# Reading a nanobody interface with 5-hydroxyisourate hydrolase

The starting design is a nanobody that sits against the β-strands of 5-hydroxyisourate hydrolase from Actinomycetota.

Target sequence: MSLSTHVLDTTSGRPAQGVPVALDRLGPQGWEPVAEGMTDDDGRISGWHADRGRHRLRFEVPRSFFPEVSIVFDAPGEGHLHIPLLLSNFGYTTYRGS

Starting nanobody: QVQLVESGGGVVQPGRSLRLSCAASGFILNYFSMGWYRQAPGKQRELVASIRGVGGRTYYADSVKGRFTISRDNSKNTMYLQMNSLKPEDTAVYYCAKLQVQNGITTVDVWGQGTQVTVSS

Predicted structure:
Amino acid sequence: MSLSTHVLDTTSGRPAQGVPVALDRLGPQGWEPVAEGMTDDDGRISGWHADRGRHRLRFEVPRSFFPEVSIVFDAPGEGHLHIPLLLSNFGYTTYRGS
Amino acid sequence: QVQLVESGGGVVQPGRSLRLSCAASGFILNYFSMGWYRQAPGKQRELVASIRGVGGRTYYADSVKGRFTISRDNSKNTMYLQMNSLKPEDTAVYYCAKLQVQNGITTVDVWGQGTQVTVSS
């Protein structure tokens, strides 16, 4: 199944380009790497692959009040999964997009 | 352009230490998974140690655990390999590498040129 994310800085109203992101899957020995990359010019990563199971997205935003954000979720294993990160000065929001 | 330049190799006696450096240009080293590999004469290139870009978790081959330490310095865009208690079997050309992780598979994106480490009496 495909997985995507989008990082938006809601304070500036701009996409957050160049944000390092890692996707891990929970295995018997702990978190195992699945993919790594950086958000593109539109603040996006797309075309990653997530099998059914527990996963973790980790974002590094070193100039944010939240310099590291980790989102653990259960991938259904089929269809498309979109999990954006919306950053503001003192908060962030994530959700499962449609 | 992405470049990796190793330094710090040399000839040392068994039991001594060396620190290898890998200076990166063209990218921010701390944002990517990085590795140290080595290749002894007549052998395949093998992973010695690695460090995850996000989160910084380290991995060591069994043959070097407890003796080698991988680290990095953001201010210098440089990765290090501290090699203690060196043995003759550590003799090899050491390469730093920028790694790529996709579909659960780790591959090498860019190799450095290599630096020779020779451990002999």

Numbering is sequential along each chain, not an antibody scheme. In the nanobody's CDR1, Y31 and F32 rest on target M38, and S33 hydrogen-bonds to target E36. In CDR2, R52 forms salt bridges with target D24 and E36, while V54 lies against target P20, A22, R58 and E60. CDR3 makes backbone-to-backbone hydrogen bonds, from V101 to target E36 and from N103 and G104 to target V34.

All structures and mutation effects here come from a prediction model, not from measurements. Each design mutates the parent, the best nanobody so far, and mutations carry forward only when a design replaces it.

## 1. What does R52->P + V101->L do?

Besides its salt bridges, R52 touches target P33. V101 lies along target P33 through E36.

Prediction: Binding is expected to be far worse, and the model cannot place the nanobody reliably. Losing the arginine's charge is a plausible cause, but the pair's effects cannot be separated.

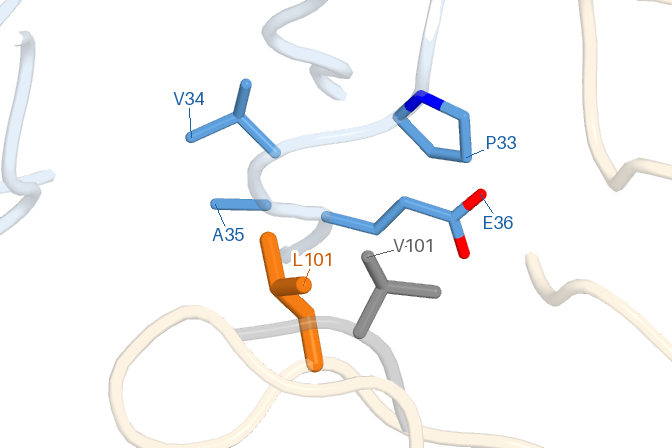
V101->L laid onto the parent's pose, with the old side chain gray, the new one orange and target P33 through E36 blue. These views use one predicted model apiece and draw its polar contacts as dashes; the discussion ignores those that don't recur across predictions.

## 2. How does S33->R fare?

The small S33 hydrogen-bonds to target E36.

Prediction: The model gives a large loss, with no dependable pose. Arginine could pair with glutamate in principle, but may be too bulky here.

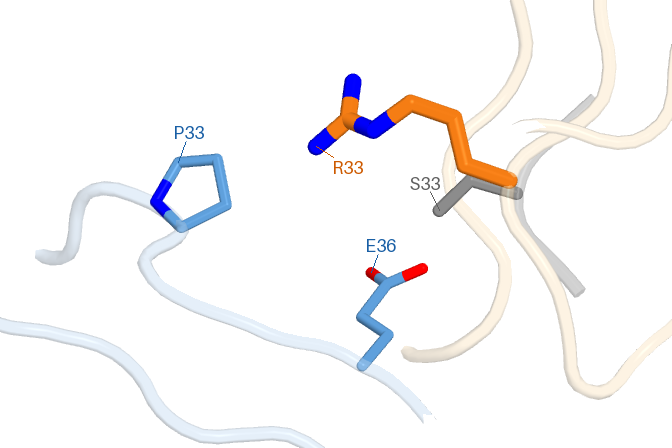
S33->R beside target P33 and E36.

## 3. What follows from Q102->I?

Q102, in CDR3, only grazes target V34 and A35.

Prediction: This design is predicted to bind worse, and its placement is uncertain. The glutamine's faint contacts do not explain the loss.

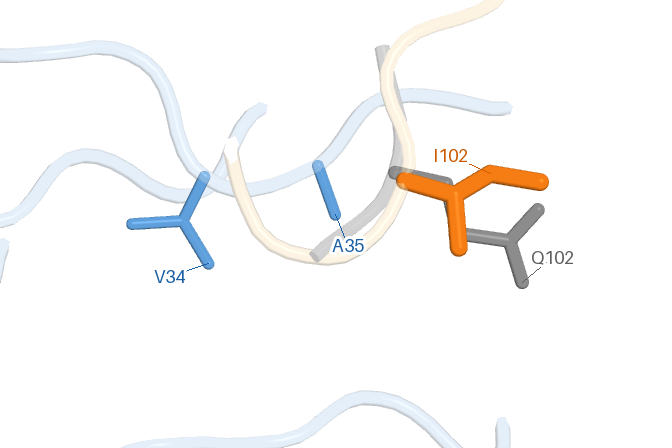
Q102->I near target V34 and A35.

## 4. What happens with G104->R?

G104 has no side chain and meets target V34 backbone to backbone.

Prediction: The mutation is predicted to improve binding, and this design becomes the parent. R104 keeps the backbone bond, leans on V34 and forms a salt bridge with target D51. These additions seem to outweigh any repulsion from nearby target R25.

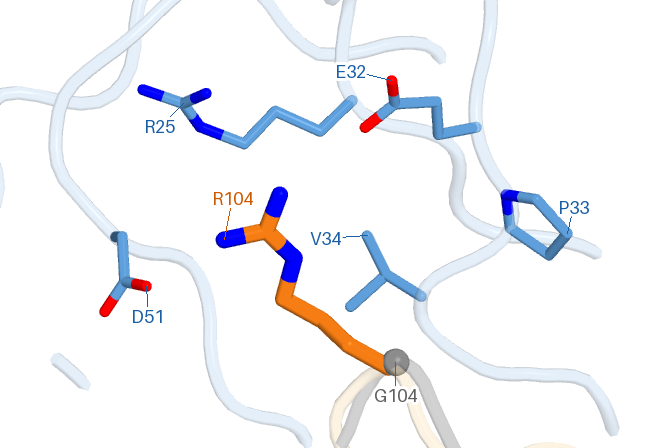
G104->R with target R25, V34 and D51.

## 5. How does V54->D change things?

In this parent, V54 nestles against target P20, V21, A22 and R58.

Prediction: Binding is far less likely, by the model, which settles on no clear arrangement. Despite the nearby arginine, this largely nonpolar patch probably offers aspartate too little in return for shedding its water.

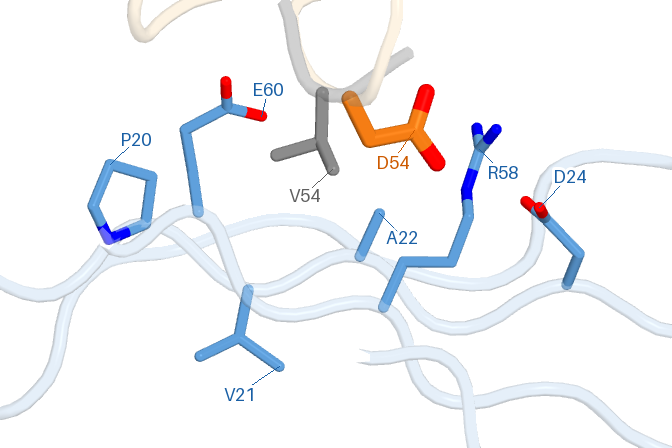
V54->D laid onto the parent's pose, among target P20, V21, A22 and R58.

## 6. What is the effect of R52->H?

R52 pairs with the acidic target residues D24 and E36 and rests on target P33.

Prediction: The result is a predicted loss. H52 still touches P33, but the salt bridges disappear, likely because histidine is shorter and mostly uncharged.

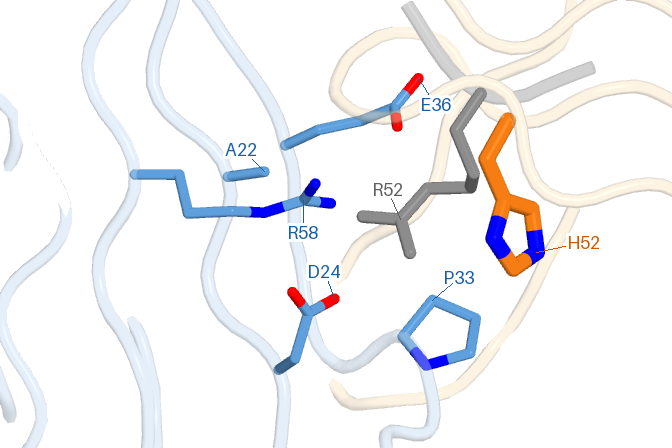
R52->H facing target D24, P33 and E36.

## 7. What comes of G55->N + R57->N?

In CDR2, G55 brushes target R58 and E60, and R57 hydrogen-bonds to the backbone of target W31.

Prediction: The pair is predicted to impair binding severely, leaving no trustworthy pose. The loop may need glycine's flexibility, though neither mutation is tested alone.

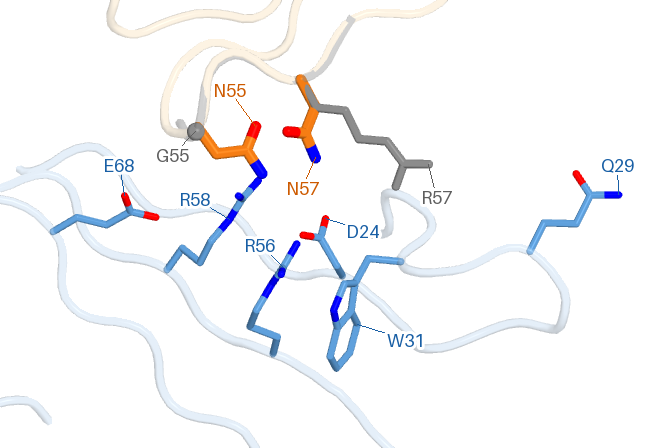
G55->N + R57->N laid onto the parent's pose, near target W31, R56 and R58.

## 8. Where does R104->T lead?

R104 contacts target V34 and pairs with target D51, close to the positive target R25.

Prediction: The model expects worse binding. T104 retains the backbone bond and packing at V34 but loses the salt bridge, suggesting that reaching D51 is much of arginine's value.

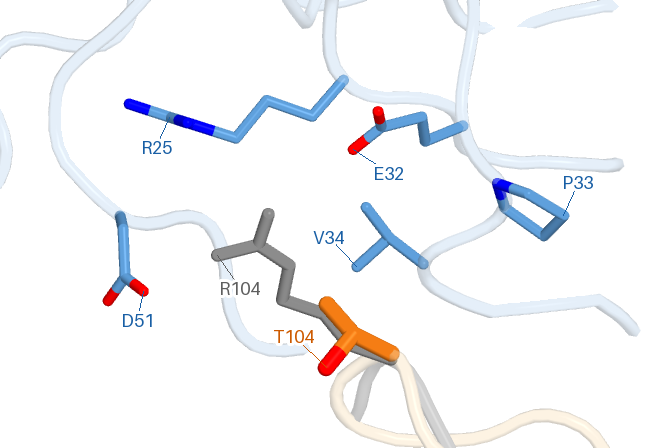
R104->T with target R25, V34 and D51.

## 9. What does R52->D do?

This reverses the charge of the residue that bridges target D24 and E36.

Prediction: A large loss is predicted, and the complex is poorly defined. Aspartate probably repels the very carboxylates that arginine attracts.

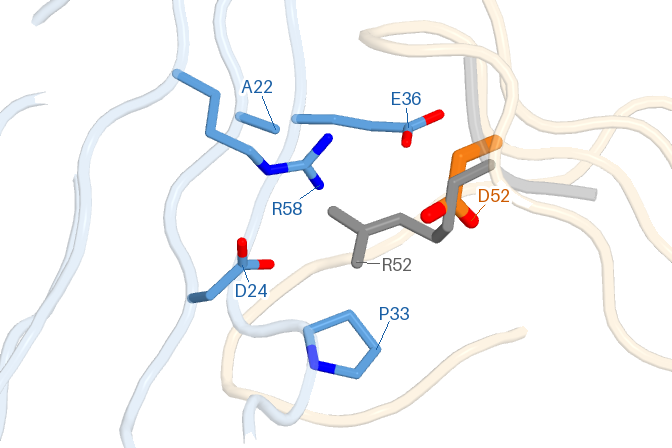
R52->D facing target D24 and E36.

## 10. What about S33->Y?

Tyrosine, like the serine bonded to target E36, has a hydroxyl, but carries it on a large ring.

Prediction: This design is predicted to bind far worse and cannot be placed with confidence. Together with the arginine variant, it suggests limited room here.

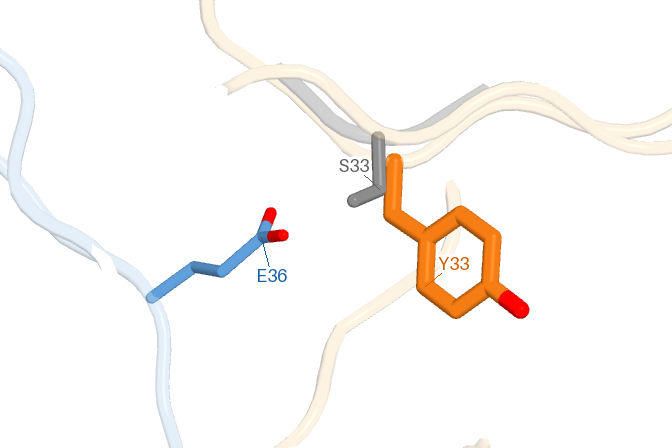
S33->Y beside target E36.

## 11. How does S33->G + V101->W fare?

Both original residues hydrogen-bond to target E36, V101 through its backbone. V101 also lies against target P33 and A35.

Prediction: The model finds binding much less likely and offers no firm pose. The missing hydroxyl, tryptophan's bulk or both could be responsible.

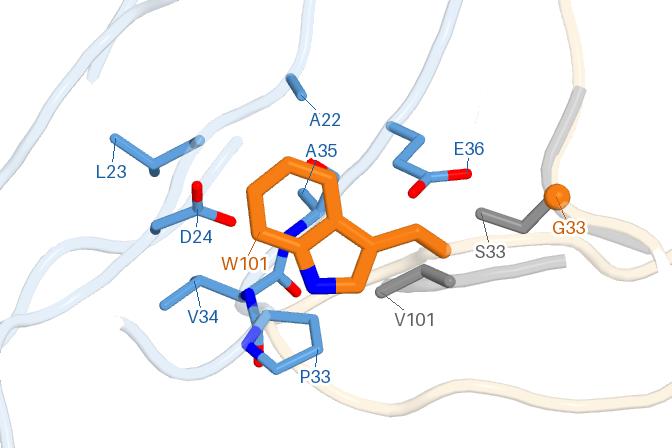
S33->G + V101->W laid onto the parent's pose, along target P33 through E36.

## 12. What happens with F32->I + G55->R?

F32 sits against target M38, while G55 skims target R58 and E60.

Prediction: The predicted loss is large, with no reliable geometry to inspect. Removing the ring may weaken packing, or a long positive side chain may sit badly beside target R58.

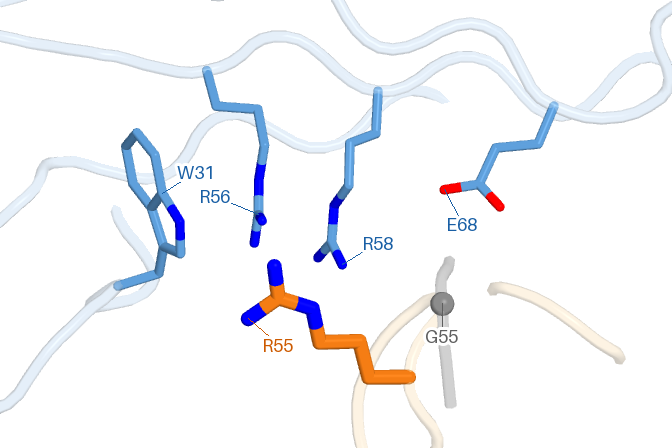
G55->R near target W31, R56, R58 and E68.

## 13. What follows from N30->R + V101->I?

N30, in CDR1, makes no consistent contact. V101 packs along target P33, A35 and E36.

Prediction: This design is predicted to bind better and becomes the parent. R30 forms a salt bridge with target E60, I101 preserves valine's contacts, and binder R52 now also packs against target E36. The added charge or the slightly larger β-branched side chain could help, but neither can take sole credit.

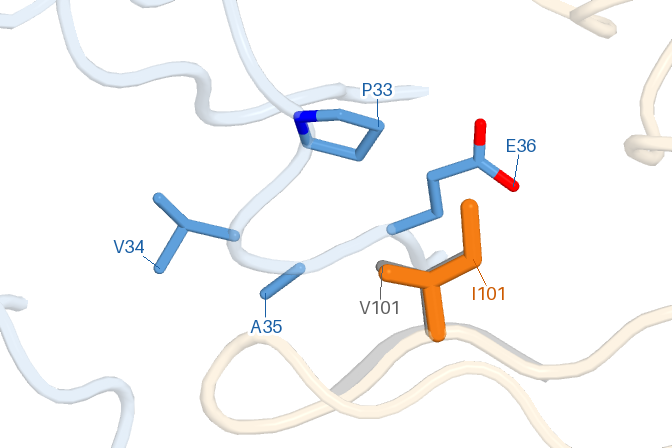
V101->I along target P33 through E36.

## 14. How does R57->E change things?

Binder R57 hydrogen-bonds to the backbone of target W31, and glutamate reverses its charge.

Prediction: A predicted gain makes this the new parent. E57 forms a salt bridge with target R58, so an acid appears to suit this positive patch. Nearby, binder V54 gains a backbone hydrogen bond to R58, while binder R52 ends up near that same positive residue and loses its packing against target E36.

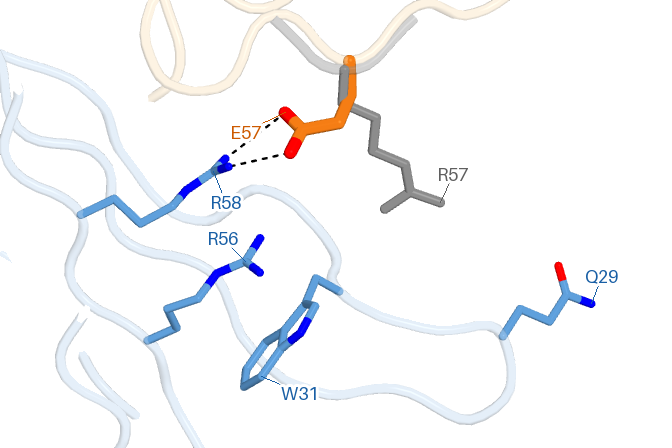
R57->E with target W31, R56 and R58.

## 15. What is the effect of V54->F?

V54 touches target P20, A22 and R58, with a backbone hydrogen bond to the last.

Prediction: Phenylalanine is predicted to impair binding. It reaches target F59, E60 and E68, and binder Y31 picks up target M38, but the P20 contact and backbone bond are lost. The ring may be too large to sit as valine does.

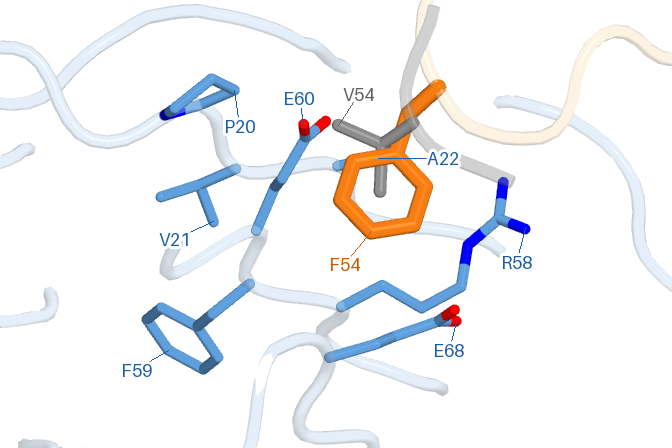
V54->F among target P20, A22, R58, F59, E60 and E68.

## 16. What comes of R30->Y + R52->M?

Both arginines make salt bridges, R30 with target E60 and R52 with target D24 and E36.

Prediction: Binding is expected to be much worse. Y30 hardly reaches E60, M52 keeps only its contact with target P33, and binder E57 loses its bridge to target R58. Binder S33 gains a backbone hydrogen bond to E36, but the lost charge pairing probably dominates.

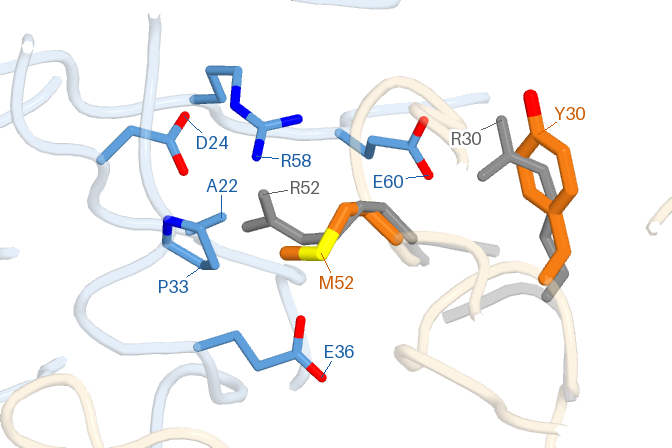
R30->Y + R52->M with target D24, P33, E36 and E60.

## 17. Where does R30->K lead?

Lysine keeps the positive charge with which R30 engages target E60.

Prediction: Modelled binding is about the same, so the parent stays. K30 has no persistent contact, which suggests that the E60 salt bridge is dispensable.

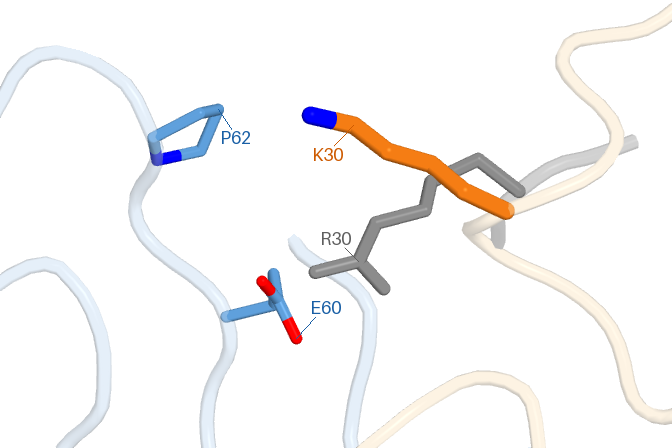
R30->K near target E60 and P62.

## 18. What does R52->Y + V54->I do?

R52 bridges target D24 and E36, and V54 rests on target P20, A22 and R58.

Prediction: The design is far less likely to bind, by the model. Y52 hydrogen-bonds to D24 and packs against it and target P33, without salt bridges. I54 keeps valine's contacts and adds target V21, so the lost charge is the likelier cause, though it is not isolated.

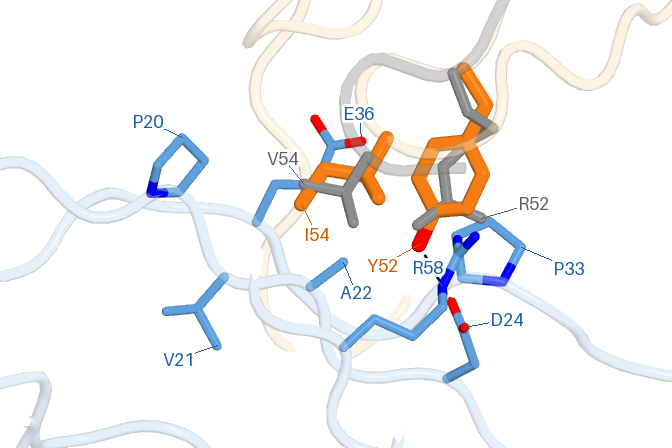
R52->Y + V54->I with target P20, V21, D24, E36 and R58.

## 19. What about F32->Y?

This adds a hydroxyl to the ring lying against target M38.

Prediction: Predicted binding is essentially unchanged, and the parent is kept. Y32 still contacts M38, now joined by binder Y31, so either ring seems to serve.

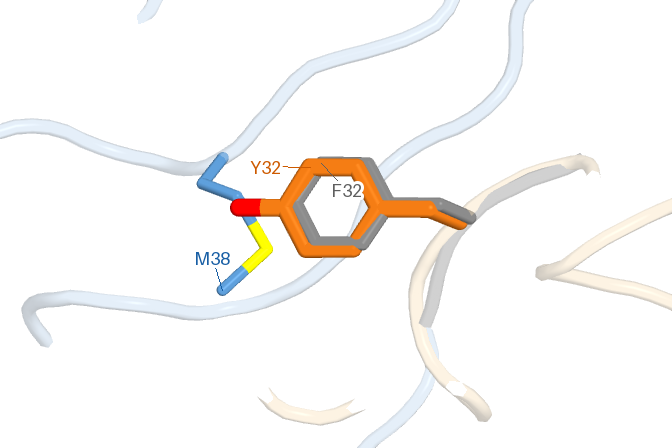
F32->Y against target M38.

## The best design and what the target wants

Design 14 ranks highest, carrying N30->R + R57->E + V101->I + G104->R. It is predicted to bind far better than the start, with a confidently modelled interface.

Final nanobody: QVQLVESGGGVVQPGRSLRLSCAASGFILRYFSMGWYRQAPGKQRELVASIRGVGGETYYADSVKGRFTISRDNSKNTMYLQMNSLKPEDTAVYYCAKLQIQNRITTVDVWGQGTQVTVSS

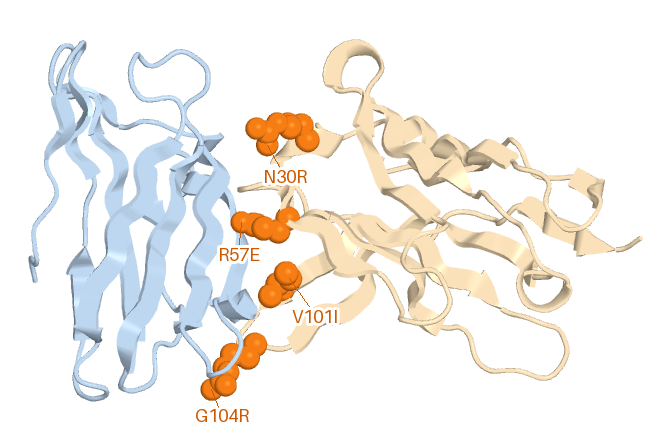
The final complex, with the target pale blue, the nanobody pale orange and side chains that differ from the start as orange spheres.

The predictions favor matched charges: binder R52 against target D24 and E36, binder E57 against target R58, and binder R104 reaching target D51. Every design that replaces R52 fares worse, whereas binder position 30 accepts arginine or lysine about equally.

They also favor a close fit along the target's strands. On the binder, that means a small serine at 33, a compact nonpolar valine at 54, and a CDR3 whose backbone pairs with target V34 and E36. Isoleucine fits at binder position 101, and phenylalanine or tyrosine at 32.

The changes to avoid on the binder, by the model, are losing the positive charge at 52, adding bulk at 33, putting aspartate or phenylalanine at 54, and swapping Q102 for isoleucine. Keeping its G55 also looks prudent, although that residue is only ever changed alongside another.